# Designing a minibinder against a Corynebacterium DUF4365 protein

The target is a DUF4365 domain-containing protein from Corynebacterium, or possibly one domain of it. Its binding site spans helices, strands and loops, mixing hydrophobic, polar and charged side chains.

Target sequence: MLLTTNPPSAAKEDLSVAYMMQLAANHGVNFSKRDKDFIAIDGSVEFAEADLRIQLKTTAEEKYWNDSFSYYLEPKWLKKWSQNLSPTMLVILTVNSPLDDKSAHTPFFEINEDNYLVRGRAYWIRVDDIAQEHVKNSEKGKTVSLNQSNRIDDTTLNHWHEILLENFGWKEV

Starting minibinder, 81 residues: SAFIFELFNIVDELFDIADDIDDDELNDLADEIMEAFQELLKFVKSHGGGDDDDDDDEEEAELIEKLIELIEEFIELLEKH

A model of the two together, with the target as the first chain:
């Protein structure tokens, strides 16, 4: 690549942040990026009532082509997530081709006259509640399964808002 | 009510401060605040939905008072830094 100076890991992080900003913008809410890994949070979706916490991951291309896959949650993440008072979502973005492979027949990103297109599948799972239960009886990691029911779609942010409200005991009459 | 969100936003900021300073006494007090908030939140989720029981209202007030006292103690300790 004649122009590239970013390592592939930095490019993947930027892609995940751009995805979250686009998703949030589509619903009229803000996503704020946080660059501090020590709290195991990459950012927040800023709802009016409180922030919902987001951990971002972009995975290898082989997971894009599968209808389901396993993902390992590290012990240090589980420990930190178990202490979060606000709901925390792990968001995993899979892409159809390597980010550094510009020769791919079907590239992950296209620009045409009317559109730009990212070939990715995004998945989510709530990890604060999983972590709270898991750390009661284990100091090891945990493997979770992600499938089509975990796909992010147009309804997902509304669902996350409902989770936020329920987490803080908010009840509508 | 919106009160629980206001409390959360306060304690979340205190946790950020404790993490930045990384002092043992502040971190211990932040842990006590976290536990007190979790106890209040658990009580609110199990008892607060439209219940007219006066004992529940008094217990909620005691949990809130405990949390506020811990927050005040945190602020006092912070001022020594």
């Amino acid at each position: 690549m004649l122009l590239t100076t970013n390592p592939p890991s930095a490019a993947k992080e930027d892609l995940s942040v751009a995805y979250m900003m686009q998703l949030a913008a589509n619903h009229g809410v803000n996503f704020s990026k946080r660059d501090k890994d020590f709290i195991a949070i990459d950012g927040s979706v800023e709802f009016a009532e409180a922030d919902l916490r987001i951990q971002l991951k972009t995975t290898a291309e082989e997971k894009y082509w599968n209808d389901s896959f396993s993902y390992y949650l590290e012990p240090k993440w589980l420990k930190k997530w178990s202490q979060n008072l606000s709901p925390t979502m792990l968001v995993i973005l899979t892409v159809n081709s390597p980010l550094d492979d510009k020769s791919a027949h079907t590239p992950f990103f296209e620009i045409n006259e009317d559109n730009y297109l990212v070939r990715g599948r995004a998945y989510w799972i709530r990890v604060d509640d999983i972590a709270q239960e898991h750390v009661k009886n284990s100091e090891k990691g945990k493997t979770v399964s992600l499938n089509q029911s975990n796909r992010i779609d147009d309804t997902t942010l509304n669902h996350w808002h409902e989770i936020l409200l329920e987490n803080f005991g908010w009840k509508e009459v | 009510s919106a009160f629980i969100f206001e409390l959360f936003n306060i304690v979340d900021e205190l946790f950020d401060i404790a993490d930045d300073i990384d002092d043992d006494e502040l971190n211990d007090l932040a842990d006590e605040i976290m536990e007190a908030f979790q106890e209040l939140l658990k009580f609110v989720k199990s008892h607060g939905g439209g219940d007219d029981d006066d004992d529940d209202d008094e217990e909620e007030a005691e949990l809130i008072e405990k949390l506020i006292e811990l927050i005040e103690e945190f602020i006092e300790l912070l001022e020594k830094h």

All structures and outcomes here are computed predictions, not assay results.

Initially, binder helix 1 meets target residues including Glu49, Ala50, Arg53, Leu85 and Phe168, while helix 2 meets target Gln83, Leu85 and Phe168. Each trial mutates the working design, the best binder so far, and is compared with it.

## Trial 1

Q: What does Lys45Arg in helix 2 do?

A: It is predicted to boost binding and is kept. Lysine only grazes target Glu166, Asn167 and Gly169, whereas arginine rests against target Asn167 and hydrogen bonds to its backbone and side chain. Arginine's broad guanidinium group probably bridges these acceptors more easily.

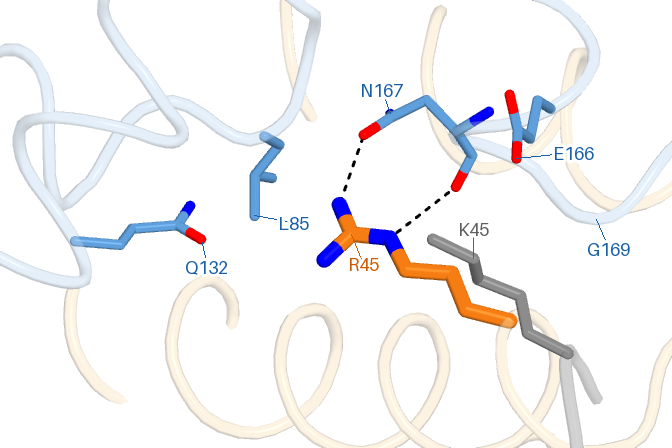
Lys45Arg near target Glu166, Asn167 and Gly169, with the old side chain gray, the new one orange and target residues blue. Dashes in these pictures mark polar contacts in a single prediction; the text counts only contacts that most of the models share.

## Trial 2

Q: How do Asp12Gln and Leu41Arg fare together?

A: They score far below the working design, with no reliable complex modelled. Binder Asp12 has no stable contact in the working design, but Leu41 lies against target Leu85 and Phe168. A charge on that hydrophobic patch is a plausible cause, although neither mutation is isolated.

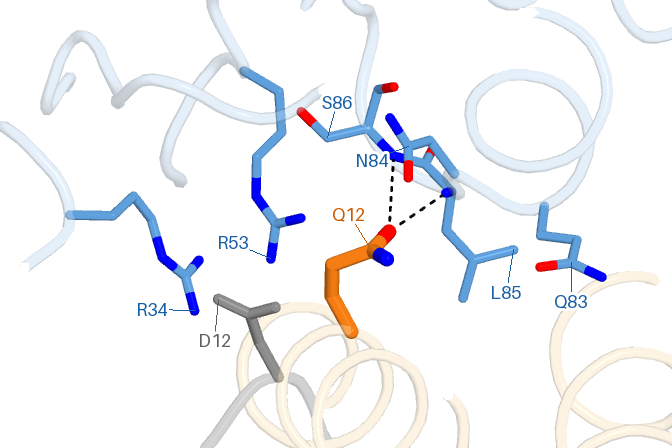
Asp12Gln with target Arg34, Arg53 and Leu85.

## Trial 3

Q: What follows from Phe8Ile, Phe15Val and Met34Phe?

A: They are expected to reduce affinity sharply. Beforehand, binder Phe8 touches target Ala50, Leu85, Ser86 and Phe168, while Phe15 meets target Leu85 and Met34 meets target Gln83. Afterwards, the binder's placement is uncertain. Shrinking two aromatics while adding another may spoil the fit.

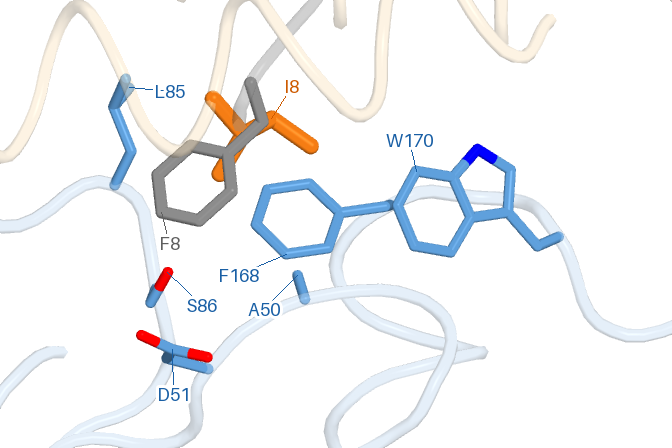
Phe8Ile with target Ala50, Leu85, Ser86 and Phe168.

## Trial 4

Q: What happens with Gln38Phe in helix 2?

A: It is predicted to be strongly deleterious. The glutamine only brushes target Ser82, Gln83 and Leu85, and the variant yields no trustworthy complex, so contacts do not explain the loss.

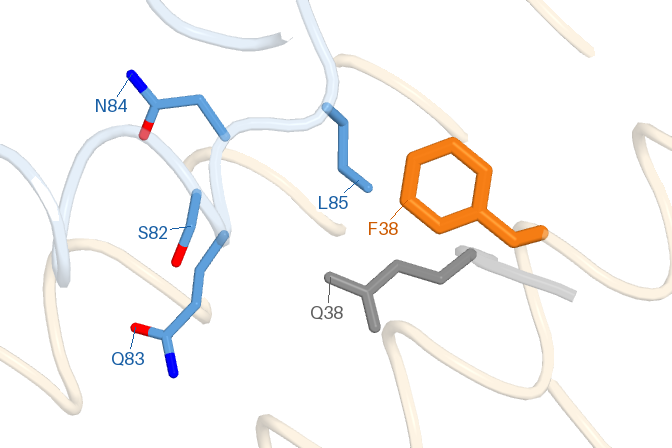
Gln38Phe with target Ser82, Gln83 and Leu85.

## Trial 5

Q: How does Gln38Phe fare alongside Ala2Arg and Asp19Glu?

A: The trio scores above the working design, and all three mutations are kept. Binder Phe38 now lies against target Gln83, Leu85 and Gln132, plausibly burying more surface. In helix 1, Arg2 skims target Ala48 and Glu49, Glu19 sits near the like-charged target Asp35 and Asp37, and Asp12 gains a salt bridge to target Arg34. Since Gln38Phe alone scores poorly, its effect appears to depend on context.

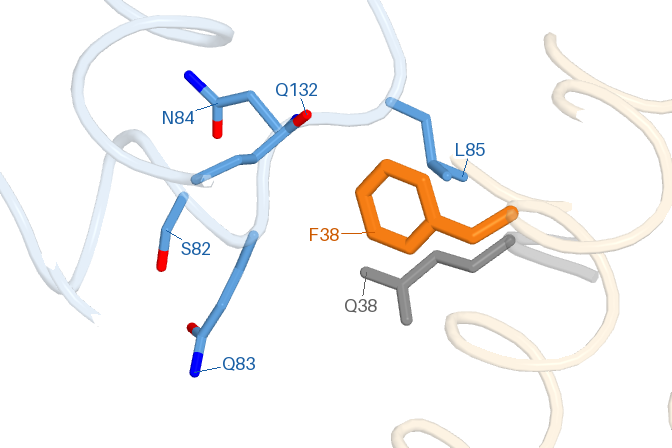
Gln38Phe with target Gln83, Leu85 and Gln132.

## Trial 6

Q: What do Phe8Tyr and Glu19Val do?

A: They are predicted to diminish binding. Binder Tyr8 retains the ring's contacts and adds a hydrogen bond to target Arg53. Binder Val19 trades its predecessor's acidic neighbours for contact with the target's Phe38. These changes look favorable and leave the decline unexplained.

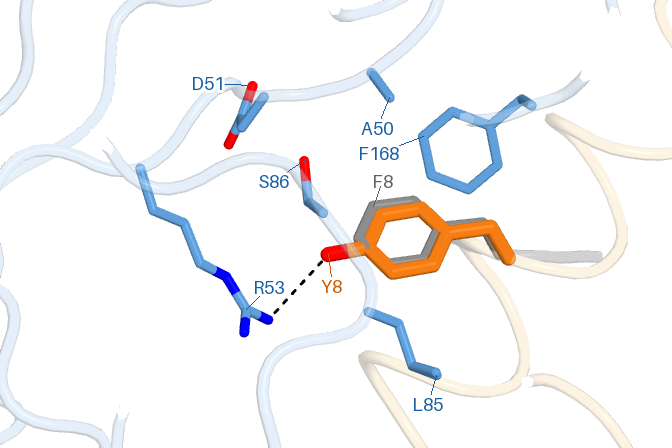
Phe8Tyr with target Arg53, Leu85 and Phe168.

## Trial 7

Q: What is the effect of Asn9Met with Val44Ile?

A: The pair scores far below the working design and cannot be placed reliably. Binder Asn9 normally hydrogen bonds to the backbone of target Glu49, and Val44 touches target Gly169. Methionine's side chain cannot replace that bond, and isoleucine may crowd the target loop.

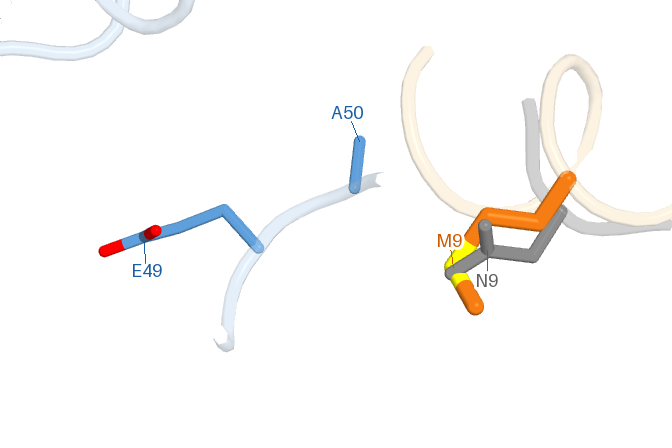
Asn9Met with target Glu49 and Ala50.

## Trial 8

Q: How does Phe5Asn in helix 1 fare?

A: It is expected to reduce affinity greatly, and no convincing complex emerges. Binder Phe5 nestles among target Glu49, Leu165, Phe168 and Trp170. A small polar amide probably cannot cover this largely hydrophobic surface.

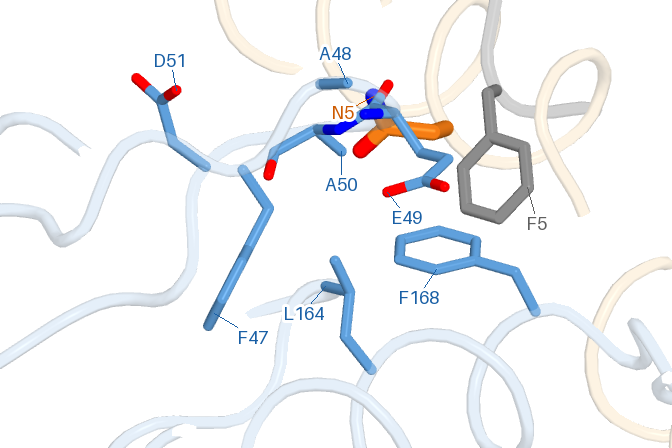
Phe5Asn laid onto the earlier design's pose, with target Glu49, Ala50, Leu164 and Phe168.

## Trial 9

Q: What comes of Asp12Asn and Leu41Ile?

A: They are predicted to be highly deleterious, leaving the binding geometry unresolved. Asparagine lacks the charge behind binder Asp12's salt bridges to target Arg34 and Arg53. Isoleucine branches closer to the backbone than leucine and may fit target Leu85 and Phe168 less well. Either could be responsible.

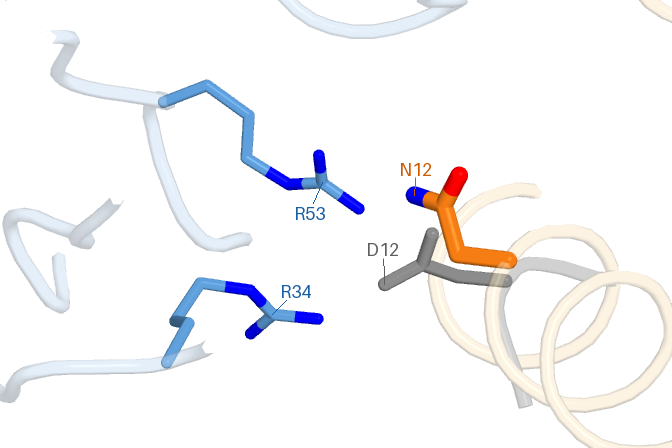
Asp12Asn superimposed on the earlier design's pose, with target Arg34 and Arg53.

## Trial 10

Q: What does Gly49Ile, in a binder loop, do?

A: It is predicted to be roughly neutral and is not kept. A backbone hydrogen bond with target Gly169 gives way to packing against target Gly169 and Trp170. Binder Glu19 gains a salt bridge to target Lys36, while Asp12 loses its bridge to target Arg34. These exchanges may cancel.

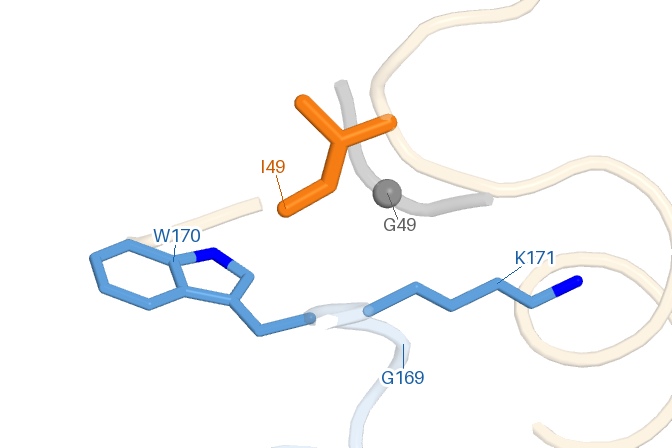
Gly49Ile with target Gly169, Trp170 and Lys171.

## Trial 11

Q: What happens with Phe15Trp in helix 1?

A: It scores far below the working design, without a dependable bound structure. Binder Phe15 leans on target Leu85, and the larger indole ring may not fit the same space.

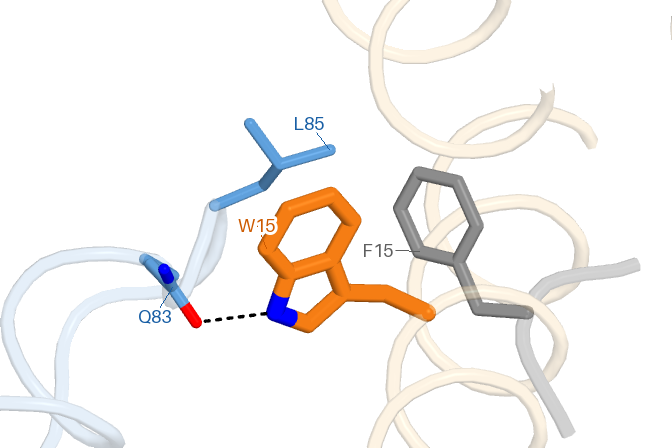
Phe15Trp with target Gln83 and Leu85.

## Trial 12

Q: How do Phe8Leu and Phe38Thr fare?

A: They are predicted to diminish binding severely, and the binder finds no clear position. Both mutations remove rings that contact target Leu85, one from each helix. The smaller replacements probably leave that region poorly covered.

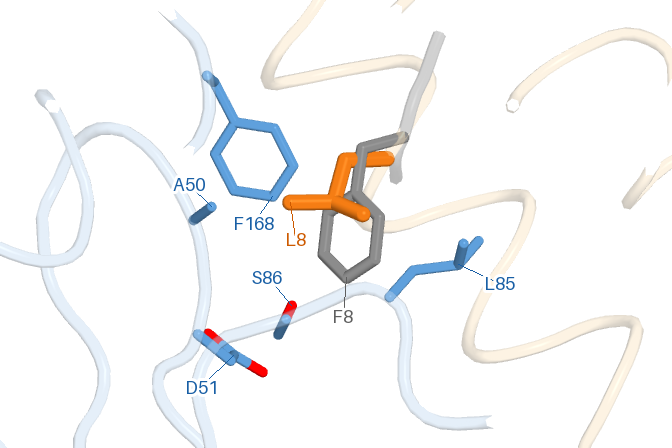
Phe8Leu with target Ala50, Leu85 and Phe168.

## Trial 13

Q: What follows from Asp12Asn, Phe37Ile and Phe38Glu?

A: They are expected to reduce affinity steeply, with no credible complex. The binder loses the charge facing target Arg34 and Arg53, the ring against target Leu85 and Phe168, and the ring against target Gln83, Leu85 and Gln132. Their separate costs are unknown.

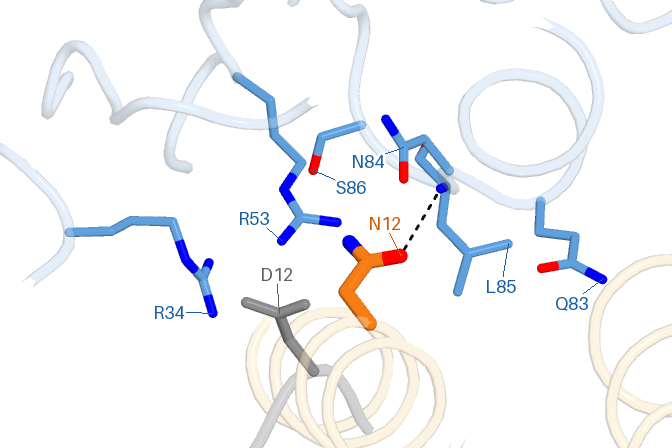
Asp12Asn with target Arg34, Arg53 and Leu85.

## Trial 14

Q: What do Ile4Glu and Asp12Asn do together?

A: They score far below the working design, and the interface cannot be modelled confidently. Glutamate puts a charge where binder Ile4 touches target Phe168, while asparagine neutralizes the partner of target Arg34 and Arg53. Asp12Asn recurs in poor variants but never appears alone, so its role remains an inference.

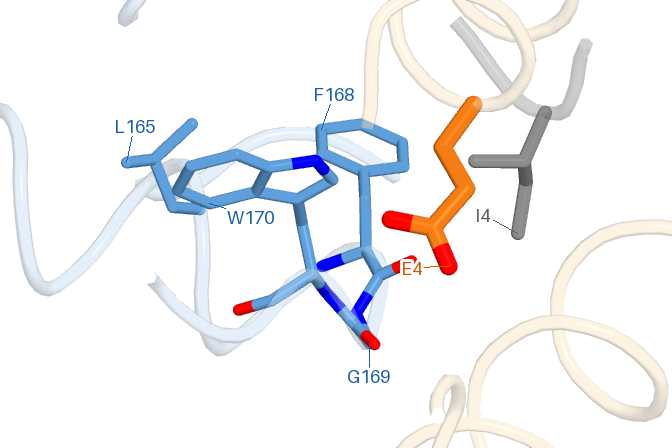
Ile4Glu laid onto the earlier design's pose, with target Leu165, Phe168 and Trp170.

## Trial 15

Q: What is the effect of Asn9Val with Asp16Glu?

A: The pair is predicted to be strongly deleterious, with no settled binding mode. Valine cannot make binder Asn9's side-chain hydrogen bond to the backbone of target Glu49. Glutamate keeps binder Asp16's charge, but its extra length might disturb the salt bridge to target Arg34.

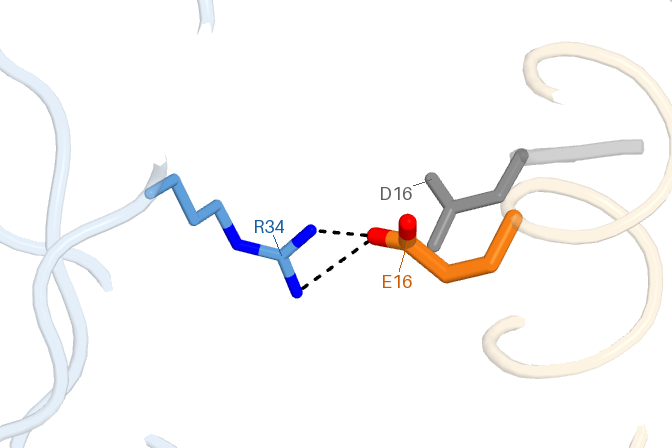
Asp16Glu with target Arg34.

## Trial 16

Q: How do Asp16Leu, Phe37Met and Leu41Phe fare?

A: They are predicted to diminish binding greatly, leaving the new contacts uncertain. Leucine cannot form binder Asp16's salt bridge to target Arg34. The other mutations reshape the surface facing target Leu85 and Phe168, where hydrophobicity alone may not suffice.

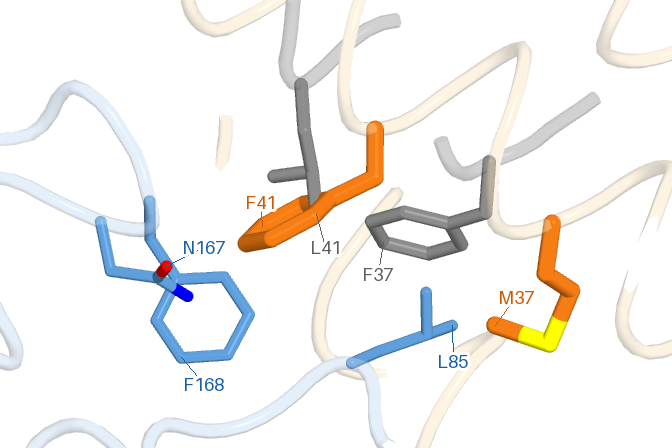
Leu41Phe and Phe37Met with target Leu85, Asn167 and Phe168.

## Trial 17

Q: What comes of Phe8Ser and Val44Leu?

A: They score far below the working design. Of the ring's contacts, binder Ser8 retains only target Leu85, and Leu44 merely grazes target Phe168 and Gly169. Binder Phe5 leaves target Glu49, Leu165 and Trp170 for target Ala50 and Asp51. A new salt bridge from binder Arg2 to target Asp51 apparently cannot offset the lost packing.

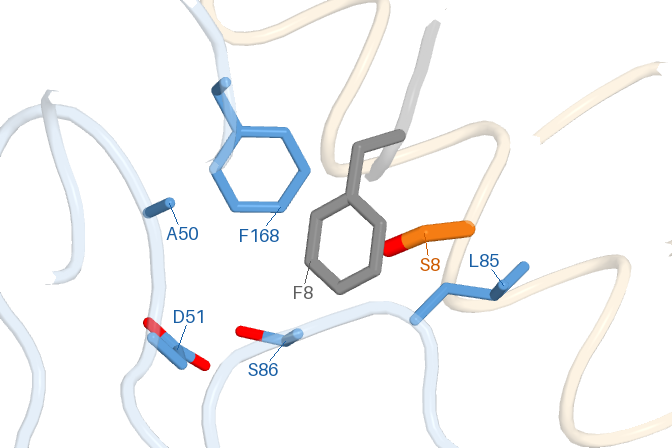
Phe8Ser with target Ala50, Leu85, Ser86 and Phe168.

## Trial 18

Q: What do Phe8Tyr and Met34Ile do?

A: They are expected to enhance affinity, and both are kept. Binder Tyr8 preserves the ring's contacts, while Ile34 only brushes target Gln83 and Leu85. Binder Phe5 adds contacts with target Ala50 and Leu164, Arg2 reaches target Trp170, and Phe15 leaves target Leu85. Helix 1 may be seated better. Because Phe8Tyr also appears in the lower-scoring trial 6, tyrosine alone cannot take the credit.

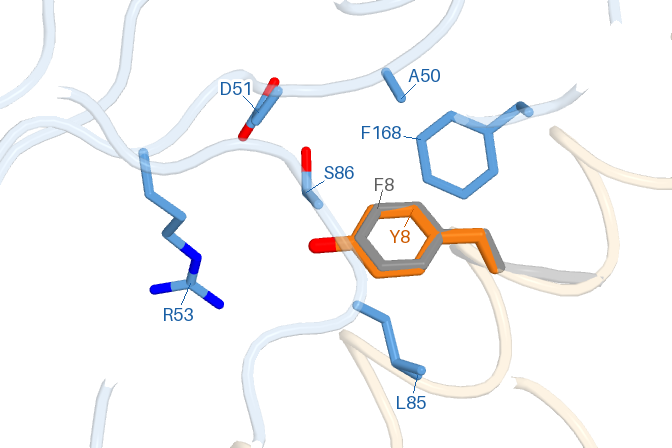
Phe8Tyr with target Ala50, Leu85, Ser86 and Phe168.

## The final design

The best design comes from trial 18 and carries Ala2Arg, Phe8Tyr, Asp19Glu, Met34Ile, Gln38Phe and Lys45Arg. It scores far above the start, with a confidently predicted interface.

Final sequence: SRFIFELYNIVDELFDIAEDIDDDELNDLADEIIEAFFELLKFVRSHGGGDDDDDDDEEEAELIEKLIELIEEFIELLEKH

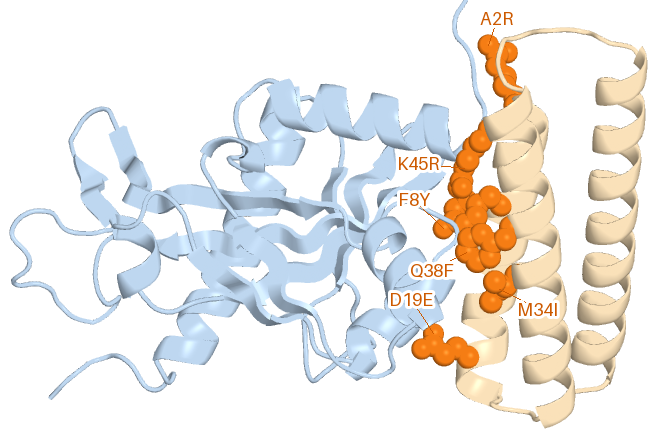
The final complex, with the target pale blue, the binder pale orange and side chains that differ from the start as orange spheres.

## What this target wants

The predictions favor a closely fitted hydrophobic face over target Leu85 and Phe168. On the binder, this means Phe5 and phenylalanine or tyrosine at position 8, supported by Ile4, Phe37 and Leu41. Binder Phe38 extends this face, but is favored only in combination with other mutations.

Around that core, the models favor binder Asn9 hydrogen bonding to the backbone of target Glu49, and Arg45 to target Asn167. Acidic side chains at binder positions 12, 16 and 19 complement target Arg53 and Arg34.

The predictions argue against a small polar residue at binder position 5 and tryptophan at 15. With less certainty, because the mutations come in groups, they also disfavor shrinking position 8, putting charges on the hydrophobic face, and replacing binder Asn9 or Asp12.